Design review of a minibinder against an ABM domain-containing protein

A helical methionine stands out at this site on the ABM domain-containing protein, offering a flexible, nonpolar side chain on a surface rich in glutamate and arginine. Every structure and binding effect described here comes from computation, and none has been measured.

Target sequence: MSQDRLEESTVEESAVEKSSEGESSASVADGLARTPQPPYYAVIFTSLKAEYGHGYAEMAERMLELAAQQPGFLGVESAREQLGITVSYWASREAIAAWKANIEHREAQRLGRERWYSAFRTRICRVEREYGMSG

Starting minibinder, 87 residues: SLSDKEIRQALSRMARIAKEEGLDNEKAVDKIFDILASMSIKDLKRLKKELERRKKKAGKKERQDLKKIIKGTKMQIFIKEMEEANQ

Predicted starting complex, target first:
Amino acid sequence: MSQDRLEESTVEESAVEKSSEGESSASVADGLARTPQPPYYAVIFTSLKAEYGHGYAEMAERMLELAAQQPGFLGVESAREQLGITVSYWASREAIAAWKANIEHREAQRLGRERWYSAFRTRICRVEREYGMSG
Amino acid sequence: SLSDKEIRQALSRMARIAKEEGLDNEKAVDKIFDILASMSIKDLKRLKKELERRKKKAGKKERQDLKKIIKGTKMQIFIKEMEEANQ
């Protein structure tokens, strides 16, 4: 449908007209992010959950929604068993820095340290090449 | 429930923290979220309306700070609604 054509008339949100259709950024439910040609950046977040789990799923969904609205967001992939892995993809280091500085994201990270994670590691990588198999 | 004066005082306090300490300062952001966490959902929604009103009249720098405080206020409403749903 054409909800992605709803009038986002303001451009003050720094080129919010990234790939608006649900194929590349908003449609992460397909399992594989649809990234543009390299180079681009990947933020790899690996984590172990603490025993307390209340609110985690809701916050994770909220952060995904907010991240998908950030300038420069290209997609996200995640999976969890005991070890959780989330990889988000970004057009630039500046986009990553802006997302890290986002006040809502900062509070979610604070709660994660306090409530949801017993350990985690973040790695920021530049993707030089990609290749794969089409379905 | 907070009075209108108390809502404006909370707003002014957070705006002062943003101006004097900067919102890139993690401790300043923590102080702002401590203030927000002390408020009920009803009062946070009233605060959000007052923040929007003040933002329209603010100069460039203060307007940028207020936009971020509004985002923080919306996040705190979300957190409190999430906590109520899990009780």
């Amino acid at each position: 449908m054409s909800q992605d054509r709803l009038e986002e008339s303001t451009v003050e949100e720094s080129a919010v007209e990234k790939s608006s259709e649900g194929e590349s950024s908003a449609s992460v439910a397909d399992g594989l992010a649809r990234t543009p040609q390299p180079p681009y950046y990947a933020v790899i977040f690996t984590s172990l959950k603490a025993e307390y789990g209340h609110g985690y799923a809701e916050m994770a969904e909220r952060m995904l929604e907010l991240a998908a609205q950030q300038p420069g967001f290209l997609g996200v992939e995640s999976a969890r068993e005991q070890l959780g892995i989330t990889v988000s993809y970004w057009a630039s280091r500046e986009a990553i820095a802006a997302w890290k500085a986002n006040i809502e994201h900062r509070e979610a990270q604070r709660l994660g340290r306090e409530r949801w994670y017993s350990a985690f590691r973040t790695r920021i990588c530049r993707v030089e090449r990609e290749y794969g198999m089409s379905g | 429930s907070l009075s209108d004066k108390e809502i404006r005082q909370a707003l002014s306090r957070m705006a002062r923290i943003a101006k004097e300490e900067g919102l890139d300062n993690e401790k300043a952001v923590d102080k702002i979220f401590d203030i927000l966490a002390s408020m009920s959902i009803k009062d946070l929604k009233r605060l959000k309306k007052e923040l929007e009103r003040r933002k329209k009249k603010a100069g460039k720098k203060e307007r940028q700070d207020l936009k971020k405080i509004i985002k923080g206020t919306k996040m705190q409403i979300f957190i409190k609604e999430m906590e109520e749903a899990n009780q």

That methionine is the target's Met59. In the starting model, Met75, Phe78 and Ile79 of the binder's fourth helix gather around it, while Met82, Glu83 and Asn86 continue the interface toward the binder's C terminus. The binder's second helix rests Val29 and Phe33 against target Ile103 and pairs Asp34 with target Arg110. Each mutant is made from, and compared with, the best design so far, called the parent.

The p.Ile79Trp mutant shows far poorer predicted binding. In the parent, Ile79 lies against target Met59 and Leu111; with tryptophan there, the binder cannot be placed on the target with confidence. The indole is probably too bulky for a space that suits a compact aliphatic side chain. Ile79 stays.

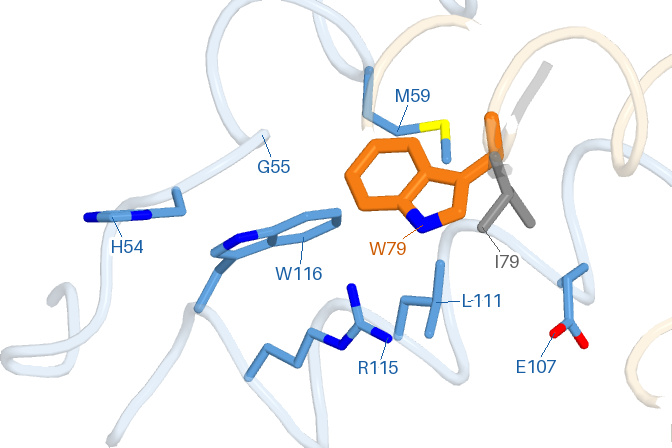
The p.Ile79Trp mutant laid onto the parent's pose near target Met59, Leu111 and Trp116, with the old side chain gray, the new one orange and target residues blue. Only one of the repeated predictions is pictured each time, with dashes for its possible hydrogen bonds; the text counts only contacts that most of the models share.

The change p.Asp24Met roughly matches the parent in predicted binding. Asp24, in a binder loop, only grazes target Arg106, whereas methionine reaches target Ala101. Elsewhere, binder Glu26 gains a salt bridge to target Arg106, and binder Asn86 a hydrogen bond to target Glu58. These added contacts bring no clear advantage, and the change is set aside.

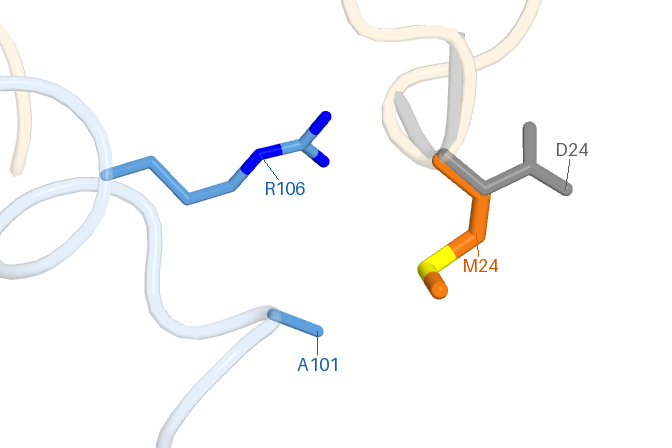
The p.Asp24Met change beside target Ala101 and Arg106.

With p.Phe78Met, modelled engagement of the target is reduced. The parent's Phe78 spreads its ring across target Glu58, Met59 and Arg62, and the mutant has no reliable bound arrangement. Methionine is also hydrophobic, so the loss suggests that a broad, rigid face covers these long side chains better than a thin, flexible one. Phe78 is retained.

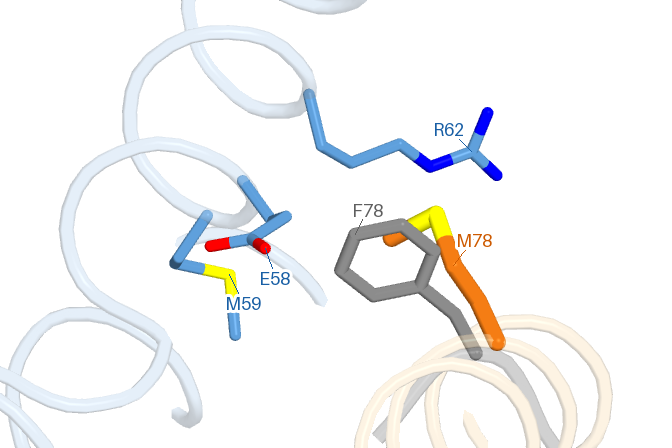
The p.Phe78Met mutant overlaid on the parent's pose, with target Glu58, Met59 and Arg62.

Introducing p.Met75His makes predicted binding much weaker. Binder Met75 sits among target Met59, Met63, Glu104 and Glu107, and histidine leaves the structure of the complex uncertain. A polar imidazole is plausibly a poor partner for the two methionines, despite the acidic residues nearby. The change is dropped.

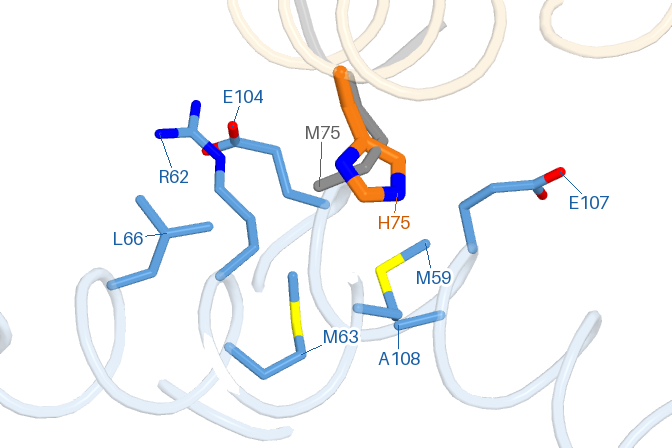
The p.Met75His mutant superimposed on the parent's pose among target Met59, Met63, Glu104 and Glu107.

Against the parent, p.Glu83His is predicted to be far worse. Binder Glu83 forms a salt bridge with target Arg115, and the mutant yields no trustworthy pose. Histidine is mostly neutral and cannot replace a carboxylate opposite arginine, which suggests that this charge pair helps secure the fourth helix. Glu83 stays.

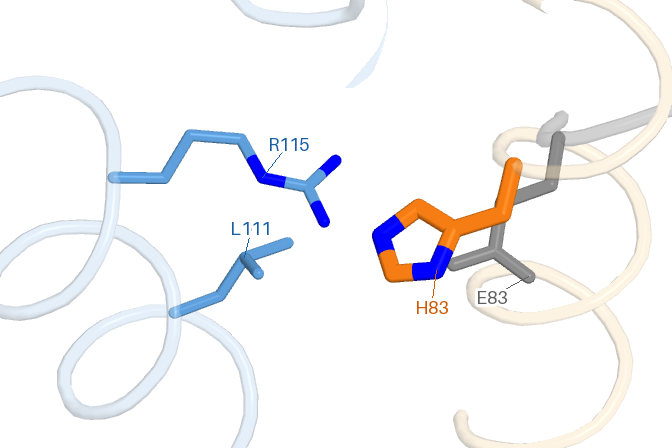
The p.Glu83His change with target Leu111 and Arg115.

The p.Lys68Gln mutant shows better predicted binding and becomes the parent. On the binder's fourth helix, lysine and glutamine alike only brush target Ile103, so the contacts do not explain the gain. Removing a positive charge from a lysine-rich stretch of the binder might ease repulsion within it, but that is conjecture.

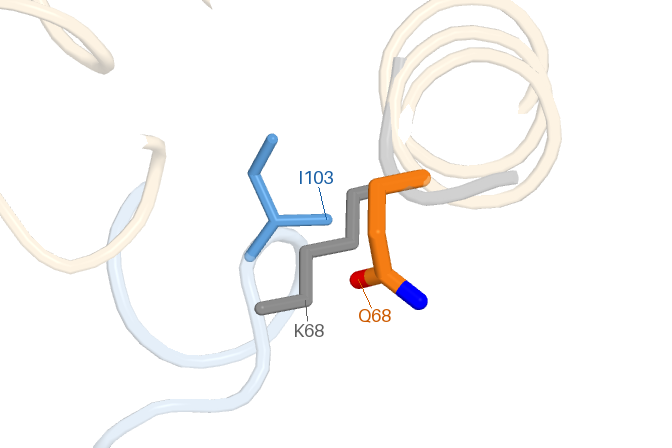
The p.Lys68Gln change next to target Ile103.

The change p.Asp34Asn underperforms this new parent in the predictions. Binder Asp34 makes a salt bridge to target Arg110, while asparagine keeps no lasting contact with the target. Since the two side chains are nearly the same size and shape, the lost charge is the likely cause. Aspartate is kept.

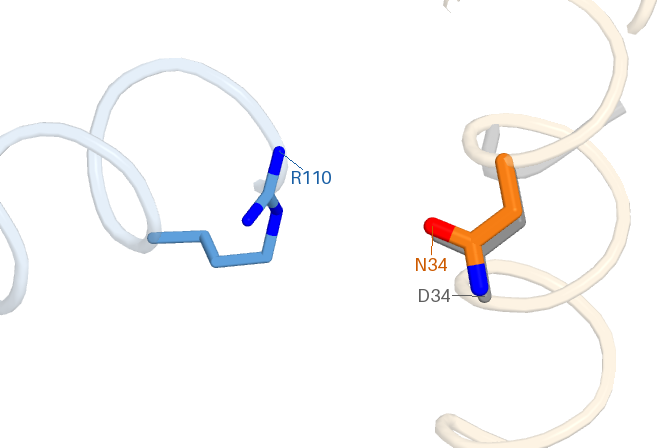
The p.Asp34Asn change and target Arg110.

With p.Ser12Asp, computed engagement is comparable to the parent's. This position belongs to the binder's first helix, and neither serine nor aspartate touches the target consistently. An extra negative charge away from the interface appears to offer little, and it is not carried forward.

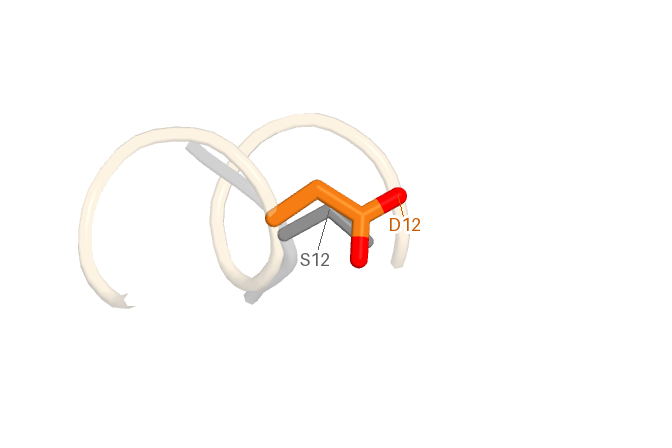
The p.Ser12Asp change, with no target residue near enough to draw.

Making p.Asp30Asn leaves predicted binding about the same. In the parent, Asp30 on the second helix also forms a salt bridge with target Arg110, which asparagine only skims. The contrast with binder position 34 suggests that two acids can meet the same arginine without mattering equally, perhaps because Asp34 is enough to hold it. The parent keeps Asp30.

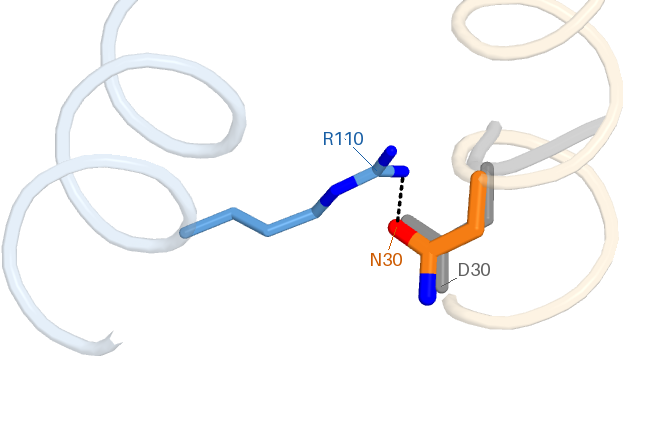
The p.Asp30Asn change beside target Arg110.

Compared with the parent, p.Met82Ala is computed to bind worse. Binder Met82 lies over target Gly55 and Glu58, and alanine keeps only the glutamate contact. Glycine has no side chain, so covering it probably takes methionine's reach. New packing elsewhere, by binder Phe33 against target Arg106 and Arg110 and by binder Gln68 against target Ile103, does not make up the difference. Met82 stays.

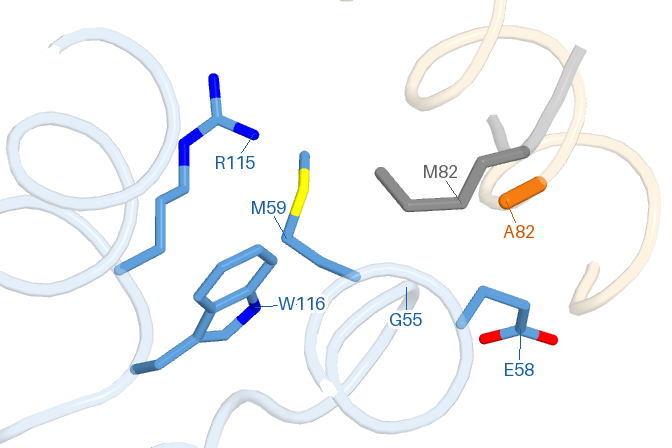
The p.Met82Ala change among target Gly55, Glu58, Met59 and Trp116.

The p.Asn86Gln mutant shows poorer predicted binding. Both amides, in the loop at the binder's C terminus, rest against target His54. Glutamine is longer by a single methylene, but the contacts give no clear reason for the loss. Asparagine is retained.

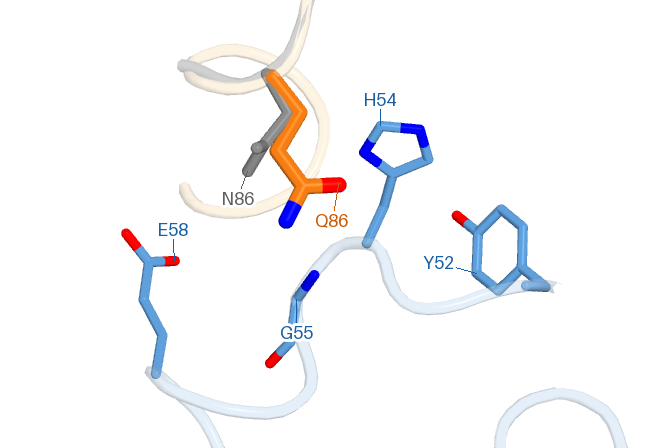
The p.Asn86Gln change near target Tyr52, His54, Gly55 and Glu58.

The change p.Phe33Tyr is predicted to outperform the parent. The ring on the binder's second helix still lies against target Ile103 and Glu107, and tyrosine adds a hydrogen bond to the backbone of that isoleucine. The hydroxyl probably helps by supplying a directional link to a relatively fixed partner without sacrificing packing. Tyr33 joins Gln68 in the parent.

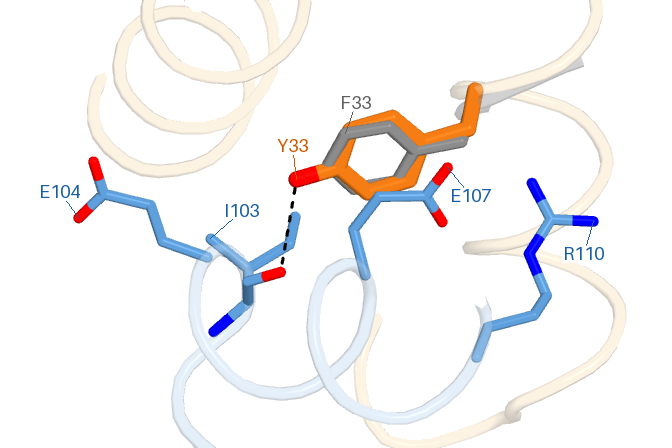
The p.Phe33Tyr change with target Ile103, Glu104, Glu107 and Arg110.

With p.Glu83Tyr, modelled engagement falls sharply. The binder's tyrosine leans against target Arg115, but the salt bridge made by glutamate is gone. Taken with the histidine mutant, this points to negative charge as the useful feature here, for which contact from a ring is a poor substitute. The change is discarded.

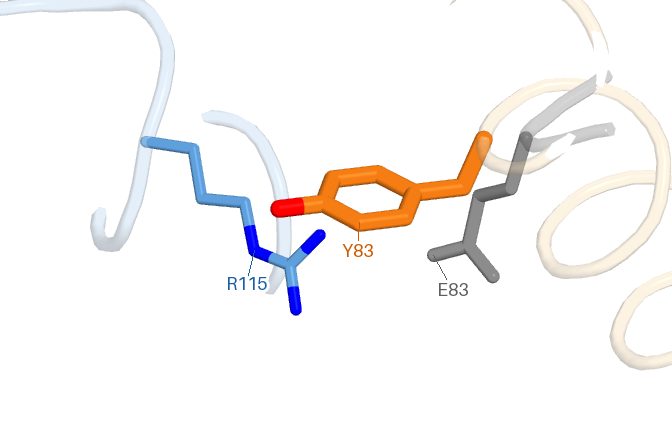
The p.Glu83Tyr change next to target Arg115.

The change p.Glu26Asp makes no appreciable difference to predicted binding. Glu26, on the binder's second helix, lies against target Arg106; the shorter aspartate forms a salt bridge with it, and the backbone of binder Leu23 gains a hydrogen bond to the same arginine. Competition from water may limit the worth of these polar contacts. Glu26 remains.

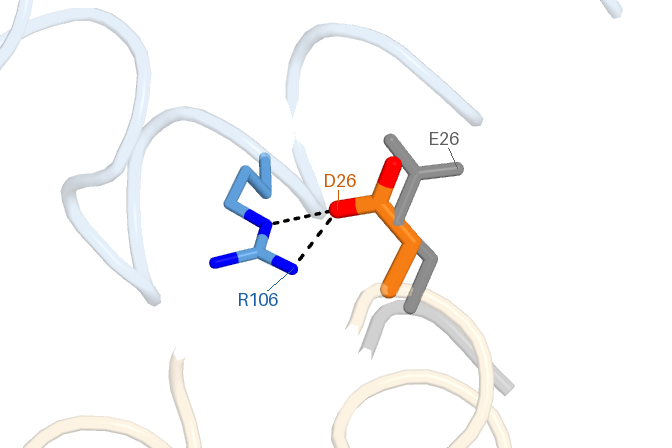
The p.Glu26Asp change and target Arg106.

Set against the parent, p.Met75Trp is predicted to be far worse. Met75 in this parent touches target Met59, Met63 and Glu104, whereas the tryptophan mutant has no dependable placement. Its fused rings offer ample nonpolar surface but may be too large for the space. The change is not kept.

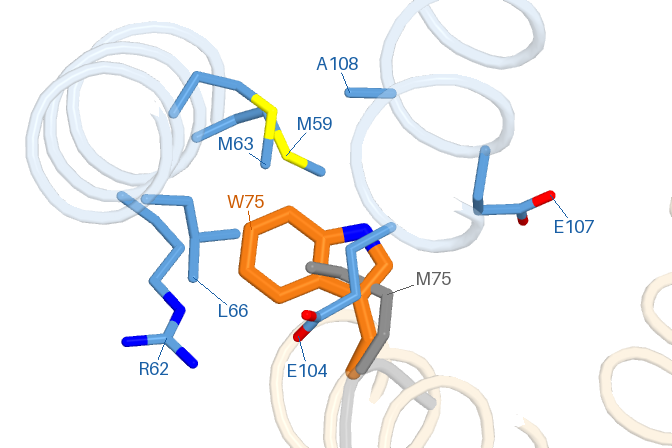
The p.Met75Trp change among target Met59, Met63, Leu66 and Glu104.

The p.Met82Tyr mutant shows much poorer predicted binding. The parent's Met82 now contacts target Trp116 as well as Gly55 and Glu58, and with tyrosine the bound pose is in doubt. Alanine seems too short for this spot and tyrosine too wide or rigid, so a slender chain that can bend is the likely fit. Methionine stays.

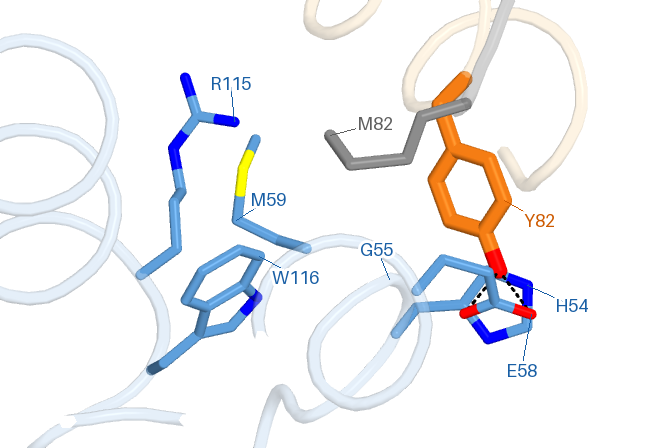
The p.Met82Tyr change near target Gly55, Glu58, Met59 and Trp116.

The change p.Met75Phe outperforms the parent by a wide margin in predicted binding and is carried forward. Phenylalanine keeps methionine's contacts with target Met59, Met63 and Glu104 and also reaches Glu107. Binder Asp30 gains packing against target Arg110, although it also comes close to the like charge of target Glu107, and binder Lys71 loses contact with target Glu104. A flat, nonpolar ring plausibly fills this space better than methionine, without histidine's polarity or tryptophan's bulk.

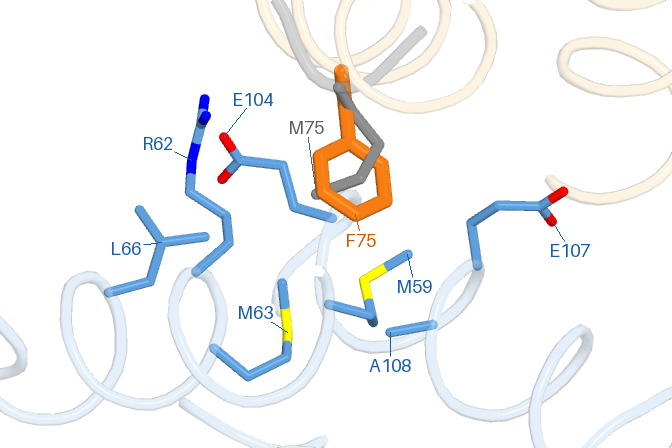
The p.Met75Phe change with target Met59, Met63, Glu104 and Glu107.

With p.Phe75Leu, computed engagement is greatly reduced. Where binder Phe75 spans target Met59, Met63, Glu104 and Glu107, leucine gives no convincing model of the complex. Hydrophobicity alone therefore seems insufficient: the short, branched side chain probably lacks the reach of the ring. Phe75 is retained.

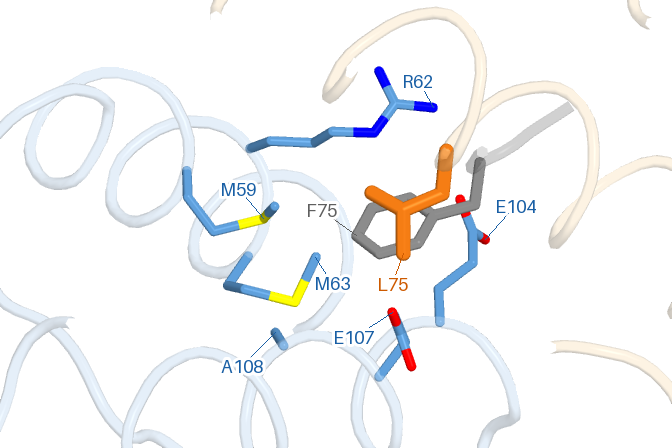
The p.Phe75Leu change among target Met59, Met63, Glu104 and Glu107.

The best design overall combines p.Lys68Gln, p.Phe33Tyr and p.Met75Phe. It is predicted to bind far better than the starting design, and its interface is modelled with confidence.

Final sequence: SLSDKEIRQALSRMARIAKEEGLDNEKAVDKIYDILASMSIKDLKRLKKELERRKKKAGKKERQDLKQIIKGTKFQIFIKEMEEANQ

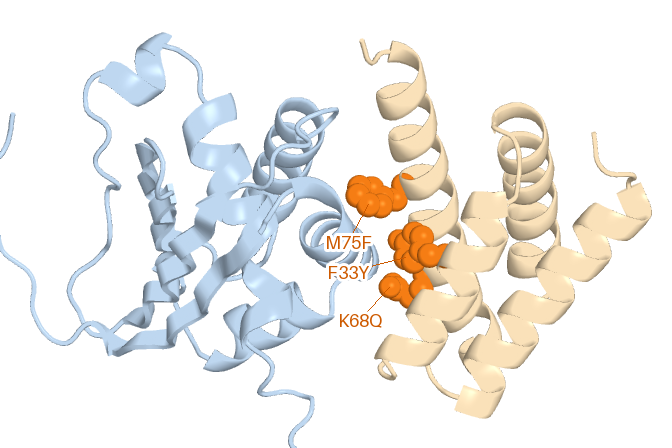
The whole final complex, with the target pale blue, the binder pale orange and the side chains from p.Phe33Tyr, p.Lys68Gln and p.Met75Phe as orange spheres.

The predictions favor a closely fitted nonpolar face on the binder's fourth helix, built around target Met59. At binder position 75 they prefer phenylalanine, against target Met59 and Met63. They also favor keeping the binder's aromatic Phe78 over target Met59 and Arg62, its compact Ile79 against target Leu111, and its long, flexible Met82 reaching target Gly55 and Trp116. On the binder's second helix, tyrosine at 33 is preferred, packing against target Ile103 and bonding to its backbone.

Around that core, the predictions favor acids on the binder facing two target arginines: Asp34 for Arg110 and Glu83 for Arg115. They also prefer binder Gln68 to lysine and Asn86 to glutamine, for reasons the contacts leave open, and are indifferent to the changes tried at binder positions 12, 24, 26 and 30. In the binder, they argue against removing the charge at 34 or 83, placing tryptophan at 75 or 79, using histidine or leucine at 75, trading the ring at 78 for methionine, and replacing Met82 with something as small as alanine or as broad as tyrosine.